# Designing a minibinder against polyphosphate kinase

The target is polyphosphate kinase from Rhodobacterales.

Target sequence: MRHAAFALVLGLVAAPLGAHPHIFVETALRFEVNEQSEVTGVTVTWTYDDFFTLLILEDYGLDSDGDGRLTEAELDTLFGFDLIEWPEGFEGDLYVYSNGDKIEMPRPRPTGVSVENGFITATHYRDIPATPVEGLEVLQYDPTYYVAYDVTQGVSLTNTACEATVTDPNQAAAQAAVEEELNGGSMEDIFNEMRVGIHFSDTITISCAQPSN

Starting binder sequence: QRSEEIEMLIKQLEKLLRMFARLYRRFVDDPGKSEKVKERLKEIIRDLREELDELEEELERERRR

The predicted pose of the binder on its target:
């Protein structure tokens, strides 16, 4: 008697937007944290989705469809491929804030590349001016949201007295915030309206067990 | 400098557009390439051009302010 099947009726998502992701990157982050509980750098791991991997290997003329293995010479050709084009103002889709103030970072240096199971994994290092973990927030996102990052491979730290917390975005709230900005933004908020990808970012914070001073 | 920030977004999308357009040109006339990949590339390129047009209009509005 009375077991009604409840079908969740998803309302129409707002009209199709041109800002939906086409490239998916699974990430890992390993922060360098010194004895003063300051972040000084990070190793960033990007594992690209199978579609983008296929495209990059085709673009480089690399034969991954045989047995899925690249020679050392082929890997050398691919090394740093994702860091070559660095347009003016590009920040590498990594943002470090200290109490809300953005920390400027030098350009990264590549540290590794591999291809396994049809996925490119690339690593690079970013120097970070020494910044206390107190009040620090790290976001990894493409402002245009054509690349979607997800910290699925985890966050680790060199300092064992510290731990990271990863806060996932609320996808429904993120989508609603994007729709609000696209439809109602003022010119003074143009930066936030054009940076829809921030709403889909994981947020990373770090806490350490002891005072550094 | 809001116009500089719009210009940065345009440059990021232009980077992506150059890559996808190059790849599409290599795929379009090759019968050995997947038709689904060709169609997805075309869709991505269309989406990028539409967003670039919107950003360029916004940039012009900002410059006239």
């Amino acid at each position: 008697m009375r077991h009604a099947a409840f079908a969740l009726v998803l309302g129409l998502v707002a009209a199709p937007l041109g800002a939906h992701p086409h490239i998916f990157v699974e990430t890992a982050l390993r922060f360098e944290v010194n004895e003063q509980s300051e972040v000084t750098g990070v190793t960033v791991t990007w594992t690209y989705d199978d579609f983008f991997t296929l495209l990059i290997l085709e673009d480089y003329g690399l034969d991954s469809d045989g047995d899925g293995r690249l020679t050392e010479a082929e890997l050398d050709t691919l090394f740093g491929f994702d860091l070559i084009e660095w347009p003016e103002g590009f920040e590498g889709d990594l943002y470090v804030y200290s109490n809300g103030d953005k920390i400027e970072m030098p350009r990264p240096r590549p540290t590794g590349v591999s291809v396994e199971n049809g996925f490119i994994t690339a690593t690079h290092y970013r120097d970070i001016p020494a910044t206390p973990v107190e009040g620090l927030e790290v976001l990894q996102y493409d402002p245009t949201y054509y690349v979607a990052y997800d910290v699925t491979q985890g966050v680790s730290l060199t300092n064992t007295a510290c731990e990271a917390t990863v806060t996932d975005p609320n996808q429904a709230a993120a989508q609603a915030a994007v729709e609000e900005e696209l439809n109602g933004g003022s010119m003074e908020d143009i930066f936030n309206e054009m940076r829809v990808g921030i709403h889909f970012s994981d947020t990373i914070t770090i806490s350490c067990a002891q005072p550094s001073n | 400098q809001r116009s500089e920030e719009i210009e940065m977004l345009i440059k990021q999308l232009e980077k992506l557009l150059r890559m996808f357009a190059r790849l599409y040109r290599r795929f379009v006339d090759d019968p050995g390439k997947s038709e689904k990949v060709k169609e997805r590339l075309k869709e991505i390129i269309r989406d990028l051009r539409e967003e670039l047009d919107e950003l360029e209009e916004e940039l012009e509005r900002e410059r006239r302010r």

All structures and effects of sequence changes described here are computed, not measured.

## The binder's loop and tail

In silico, the K33I design's affinity is on par with that of the starting sequence, our initial working design. Binder K33, in the loop between the two helices, forms a salt bridge with target E58. Isoleucine still touches E58 but has no charge, so the bridge seems dispensable. The replacement is not kept.

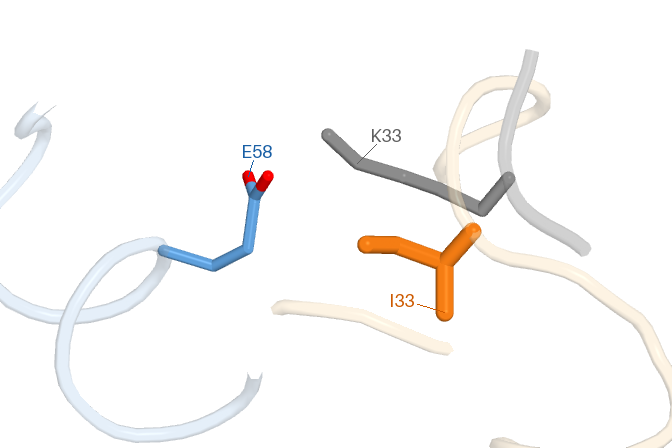
K33I beside target E58, with the old side chain in gray, the new one in orange and the target's residues in blue. Dashes in these pictures mark polar contacts in a single prediction; the discussion ignores those that don't recur across predictions.

Here's the takeaway for R65Q: predicted binding holds steady. The binder's terminal arginine rests against target M187, whereas glutamine finds no lasting partner. That contact apparently adds little, and the working design is unchanged.

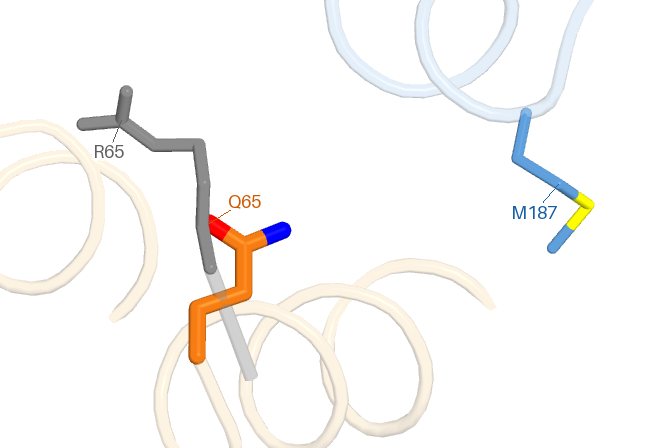
R65Q and target M187.

Carrying K33V, the modelled complex appears as stable as with the working design. Valine gives up steady contact with target E58 altogether, further evidence that this loop position contributes little. K33 stays.

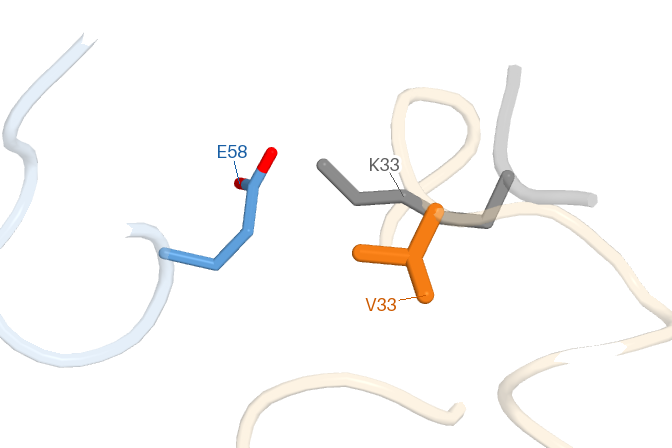
K33V and target E58.

## Along the two helices

Next comes K15F, which diminishes predicted binding. In helix 1, binder K15 lies against target E85 and P87 and hydrogen-bonds to the E85 backbone. Phenylalanine retains only the packing with E85. A rigid ring may follow this target loop less well than a flexible chain, and it is not adopted.

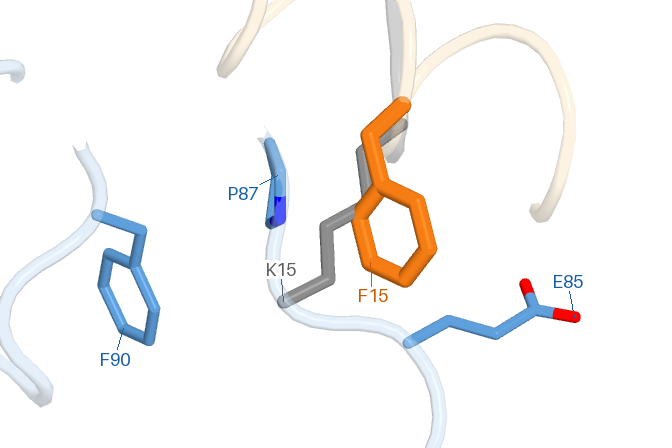
K15F with target E85, P87 and F90.

With E51D in place, the target is predicted to be engaged better than by the working design. In helix 2, binder E51 leans on target Y146. Aspartate, one methylene shorter, hydrogen-bonds to that tyrosine and touches target M194, while binder L48 gains a backbone hydrogen bond to the same tyrosine. The shorter chain may let the helix settle more snugly here. E51D joins the working design.

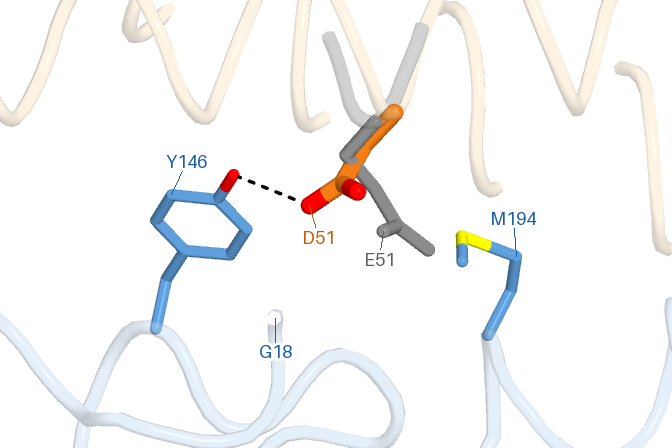
E51D with target G18, Y146 and M194.

The F20Y design's computed affinity declines sharply relative to the working design. Binder F20, in helix 1, nestles against target I23 and L55. Tyrosine keeps only L55, and the binder shifts, losing contacts with target G89 and F90. The added hydroxyl probably fits poorly among nonpolar side chains, which cannot hydrogen-bond to it. F20 stays.

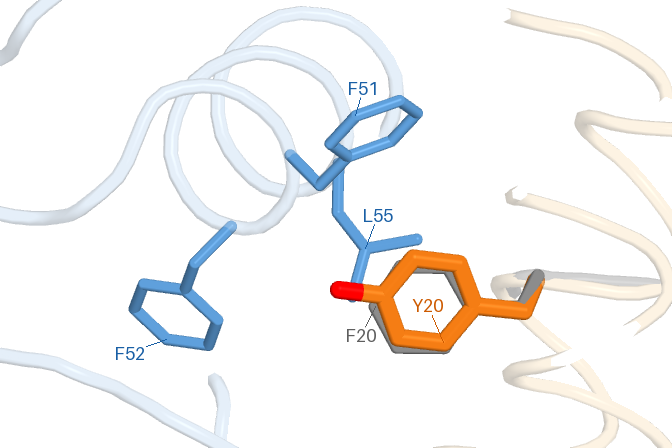
F20Y with target F51, F52 and L55, the old binder overlaid on the new pose.

For R22D/R40M, the takeaway is that predicted binding deteriorates greatly. In helix 1, binder R22 loses its salt bridge to target D59, and aspartate makes no steady contact. In helix 2, methionine touches target F51 as R40 did. Reversing a charge near an acidic target residue is the likelier cause, but the two replacements are not tested separately. Neither is kept.

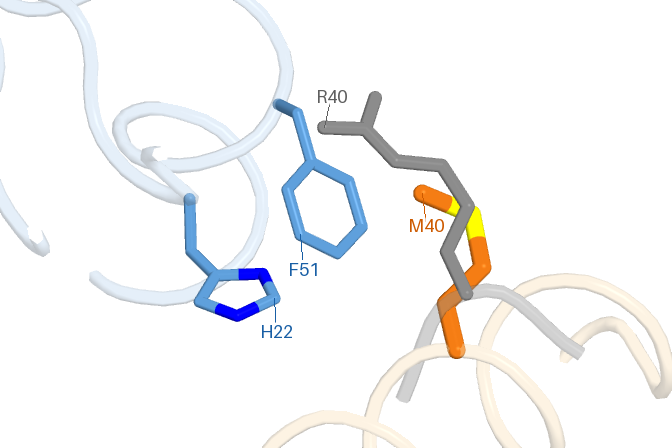
R40M with target H22 and F51.

Carrying Q12Y, the modelled complex appears more stable than with the working design. Binder Q12, in helix 1, touches only target F90. Tyrosine preserves that contact, reaches target D142 and T144, and hydrogen-bonds to D142. It seems to suit this mixed surface because the ring finds packing and the hydroxyl finds a partner. Q12Y is carried forward alongside E51D.

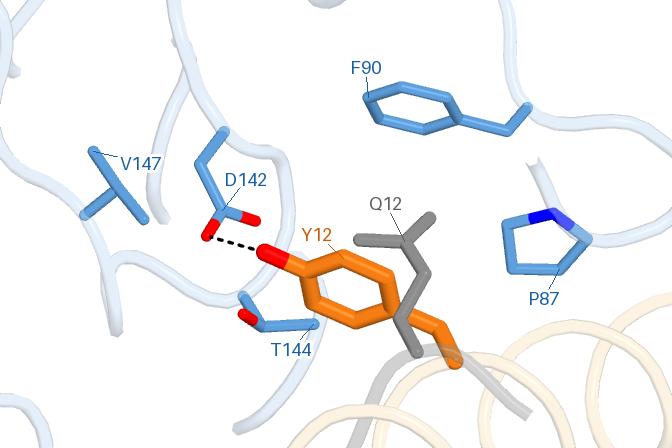
Q12Y with target P87, F90, D142, T144 and V147.

## In and near the connecting loop

Here K33R is examined, and predicted binding is unaffected by it. Arginine forms the same salt bridge to target E58 as the binder's lysine. Charged and nonpolar side chains have now fared alike at this position, and the working design retains K33.

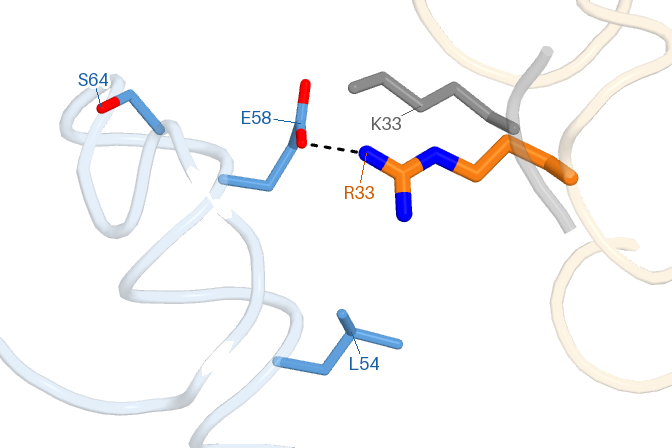
K33R with target L54, E58 and S64.

With R25E in place, the target is expected to be engaged as well as by the working design. Neither side chain at this helix 1 position makes lasting contact with the target, which probably explains why the charge reversal is tolerated. It is not carried forward.

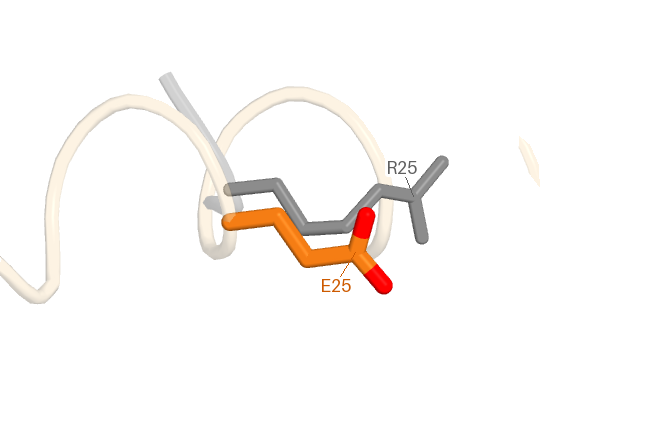
R25E, with no target residue near enough to be drawn.

## Helix 1 and its neighbors

In silico, the L13E design's affinity falls far below that of the working design. Binder L13 sits against target T144 and Y146. Glutamate loses Y146, and the hydrogen bond from binder Y12 to target D142 also disappears. Burying a carboxylate is costly, and here it likely unsettles the neighboring contacts too. L13 stays.

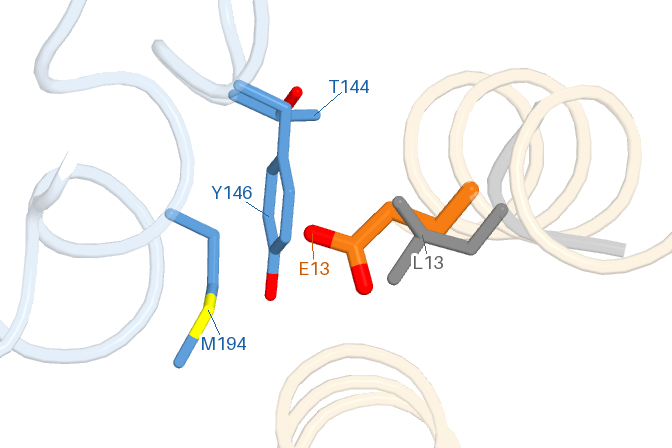
L13E with target T144, Y146 and M194.

The takeaway for K15M/G32R is that predicted binding improves. Methionine lies along target E85 and P87 as binder K15 did, and binder M8 gains contact with target E88. Binder loop position 32 has no steady target partner before or after. Unlike phenylalanine, flexible methionine preserves the P87 contact, but the contacts do not clearly explain the gain, and neither replacement can be credited alone. Both enter the working design.

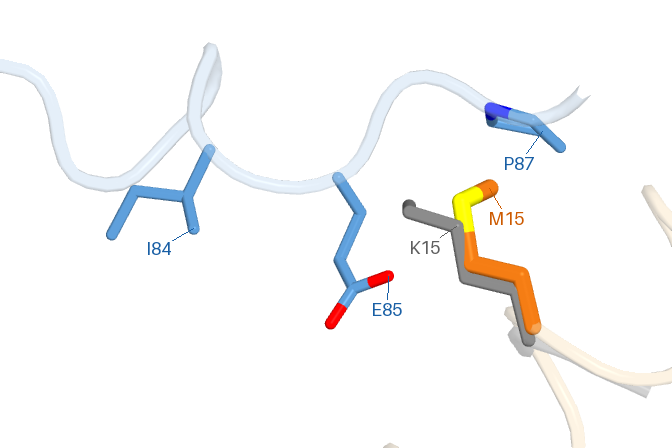
K15M with target I84, E85 and P87.

Carrying M19Q/L41T, the modelled complex appears less stable than with the working design. Binder M19 in helix 1 meets target F52, and binder L41 in helix 2 meets target L55. Glutamine merely grazes target E85, while threonine only brushes target F51 and L55. Both replacements trade hydrophobic packing for polarity, so either could be responsible. Both are dropped.

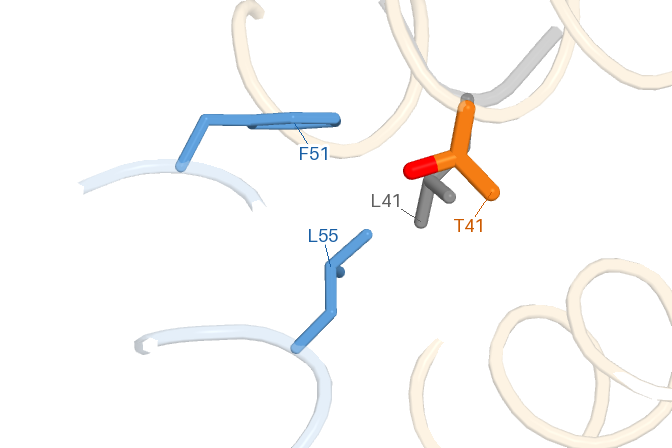
L41T with target F51 and L55.

Next is K11R/L23A, which leaves predicted binding about the same. Binder K11 forms a salt bridge with target E88; arginine instead rests against that residue and hydrogen-bonds to its backbone. Alanine keeps binder L23's contact with target L55 but loses D59. Binder R22 and R26 gain contacts with target D59 and E58, respectively, perhaps compensating. The pair is not adopted.

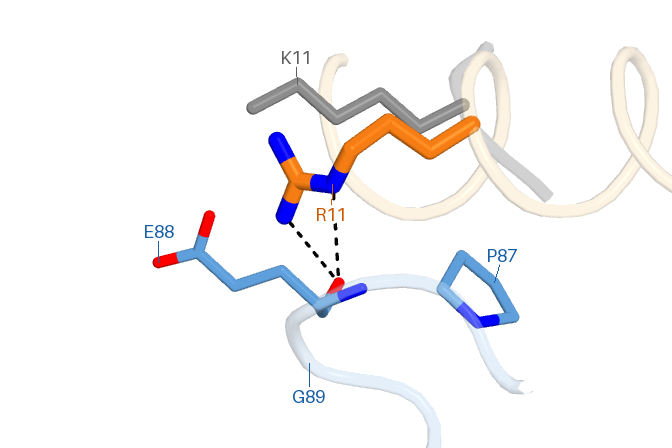
K11R with target P87, E88 and G89.

With M8A/R26K in place, modelled engagement of the target matches the working design's. Alanine scarcely reaches target E88 and G89, which binder M8 covered. Lysine reproduces binder R26's salt bridge and packing with target D59, along with the hydrogen bond to its backbone. This suggests that bulk at position 8 is optional and that either positive side chain serves at 26. The working design is unchanged.

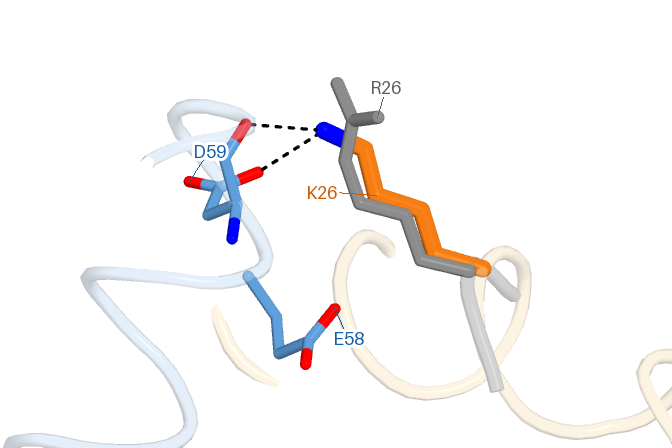
R26K with target E58 and D59.

## Helix 2 at target Y146

The D51E design's computed affinity declines steeply relative to the working design. Restored at binder position 51, glutamate still hydrogen-bonds to target Y146 and touches M194, so those contacts alone cannot explain aspartate's advantage. The longer chain brings its negative charge near target E193, and binder D47 loses hydrogen bonds to target H22 and Y146. Repulsion and a disturbed local fit are plausible causes. D51 stays.

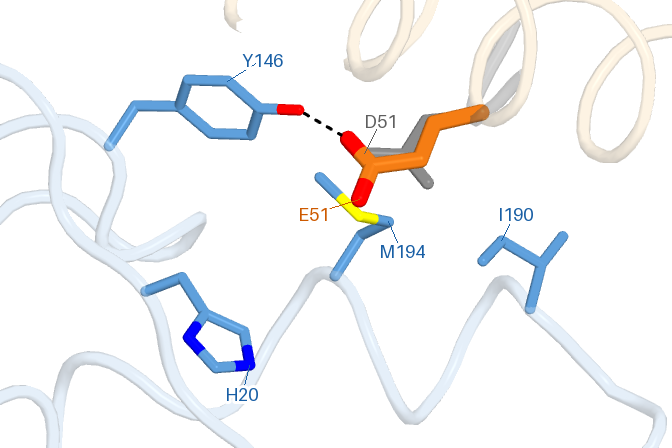
D51E with target H20, Y146, I190 and M194.

Here's the takeaway for L48F: predicted binding deteriorates severely. Binder L48 contacts target Y146 through both packing and a backbone hydrogen bond. Phenylalanine touches target H22 as well as Y146, but the backbone hydrogen bonds from binder positions 47 and 48 to that tyrosine vanish. The larger ring probably disrupts the spacing they need. L48 stays.

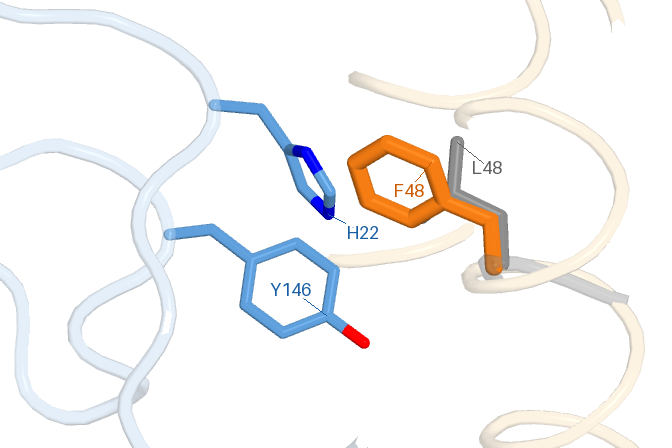
L48F with target H22 and Y146.

## The whole interface

The best design overall carries Q12Y/K15M/G32R/E51D and is predicted to bind far better than the starting sequence.

Final binder sequence: QRSEEIEMLIKYLEMLLRMFARLYRRFVDDPRKSEKVKERLKEIIRDLREDLDELEEELERERRR

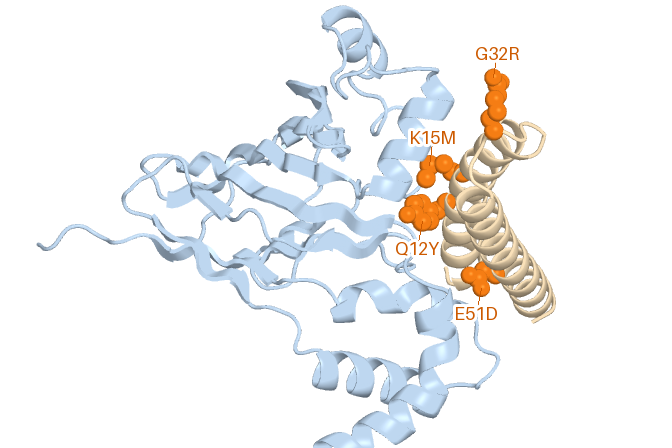
The final complex, with the target in pale blue, the binder in pale orange and side chains that differ from the start as orange spheres.

The predictions favor a binder that fits closely around target D142, T144 and Y146. On the binder, this means tyrosine at 12 for packing and a hydrogen bond, leucines at 13 and 48, and a short acidic side chain at 51. They also favor nonpolar cover for target I23, F52 and L55, supplied by binder F20 and, judged as a pair, M19 and L41.

Paired replacements further suggest keeping positive charges at binder positions 22 and 26, facing target D59, and a flexible methionine at 15, whose benefit is seen only together with R32. Binder positions 25, 33 and 65 tolerate the changes tried.

In the binder, the predictions argue against a hydroxyl on the ring at 20, a negative charge at 13 and probably at 22, phenylalanine at 15 or 48, polar replacements at 19 and 41 together, and the extra length of glutamate at 51.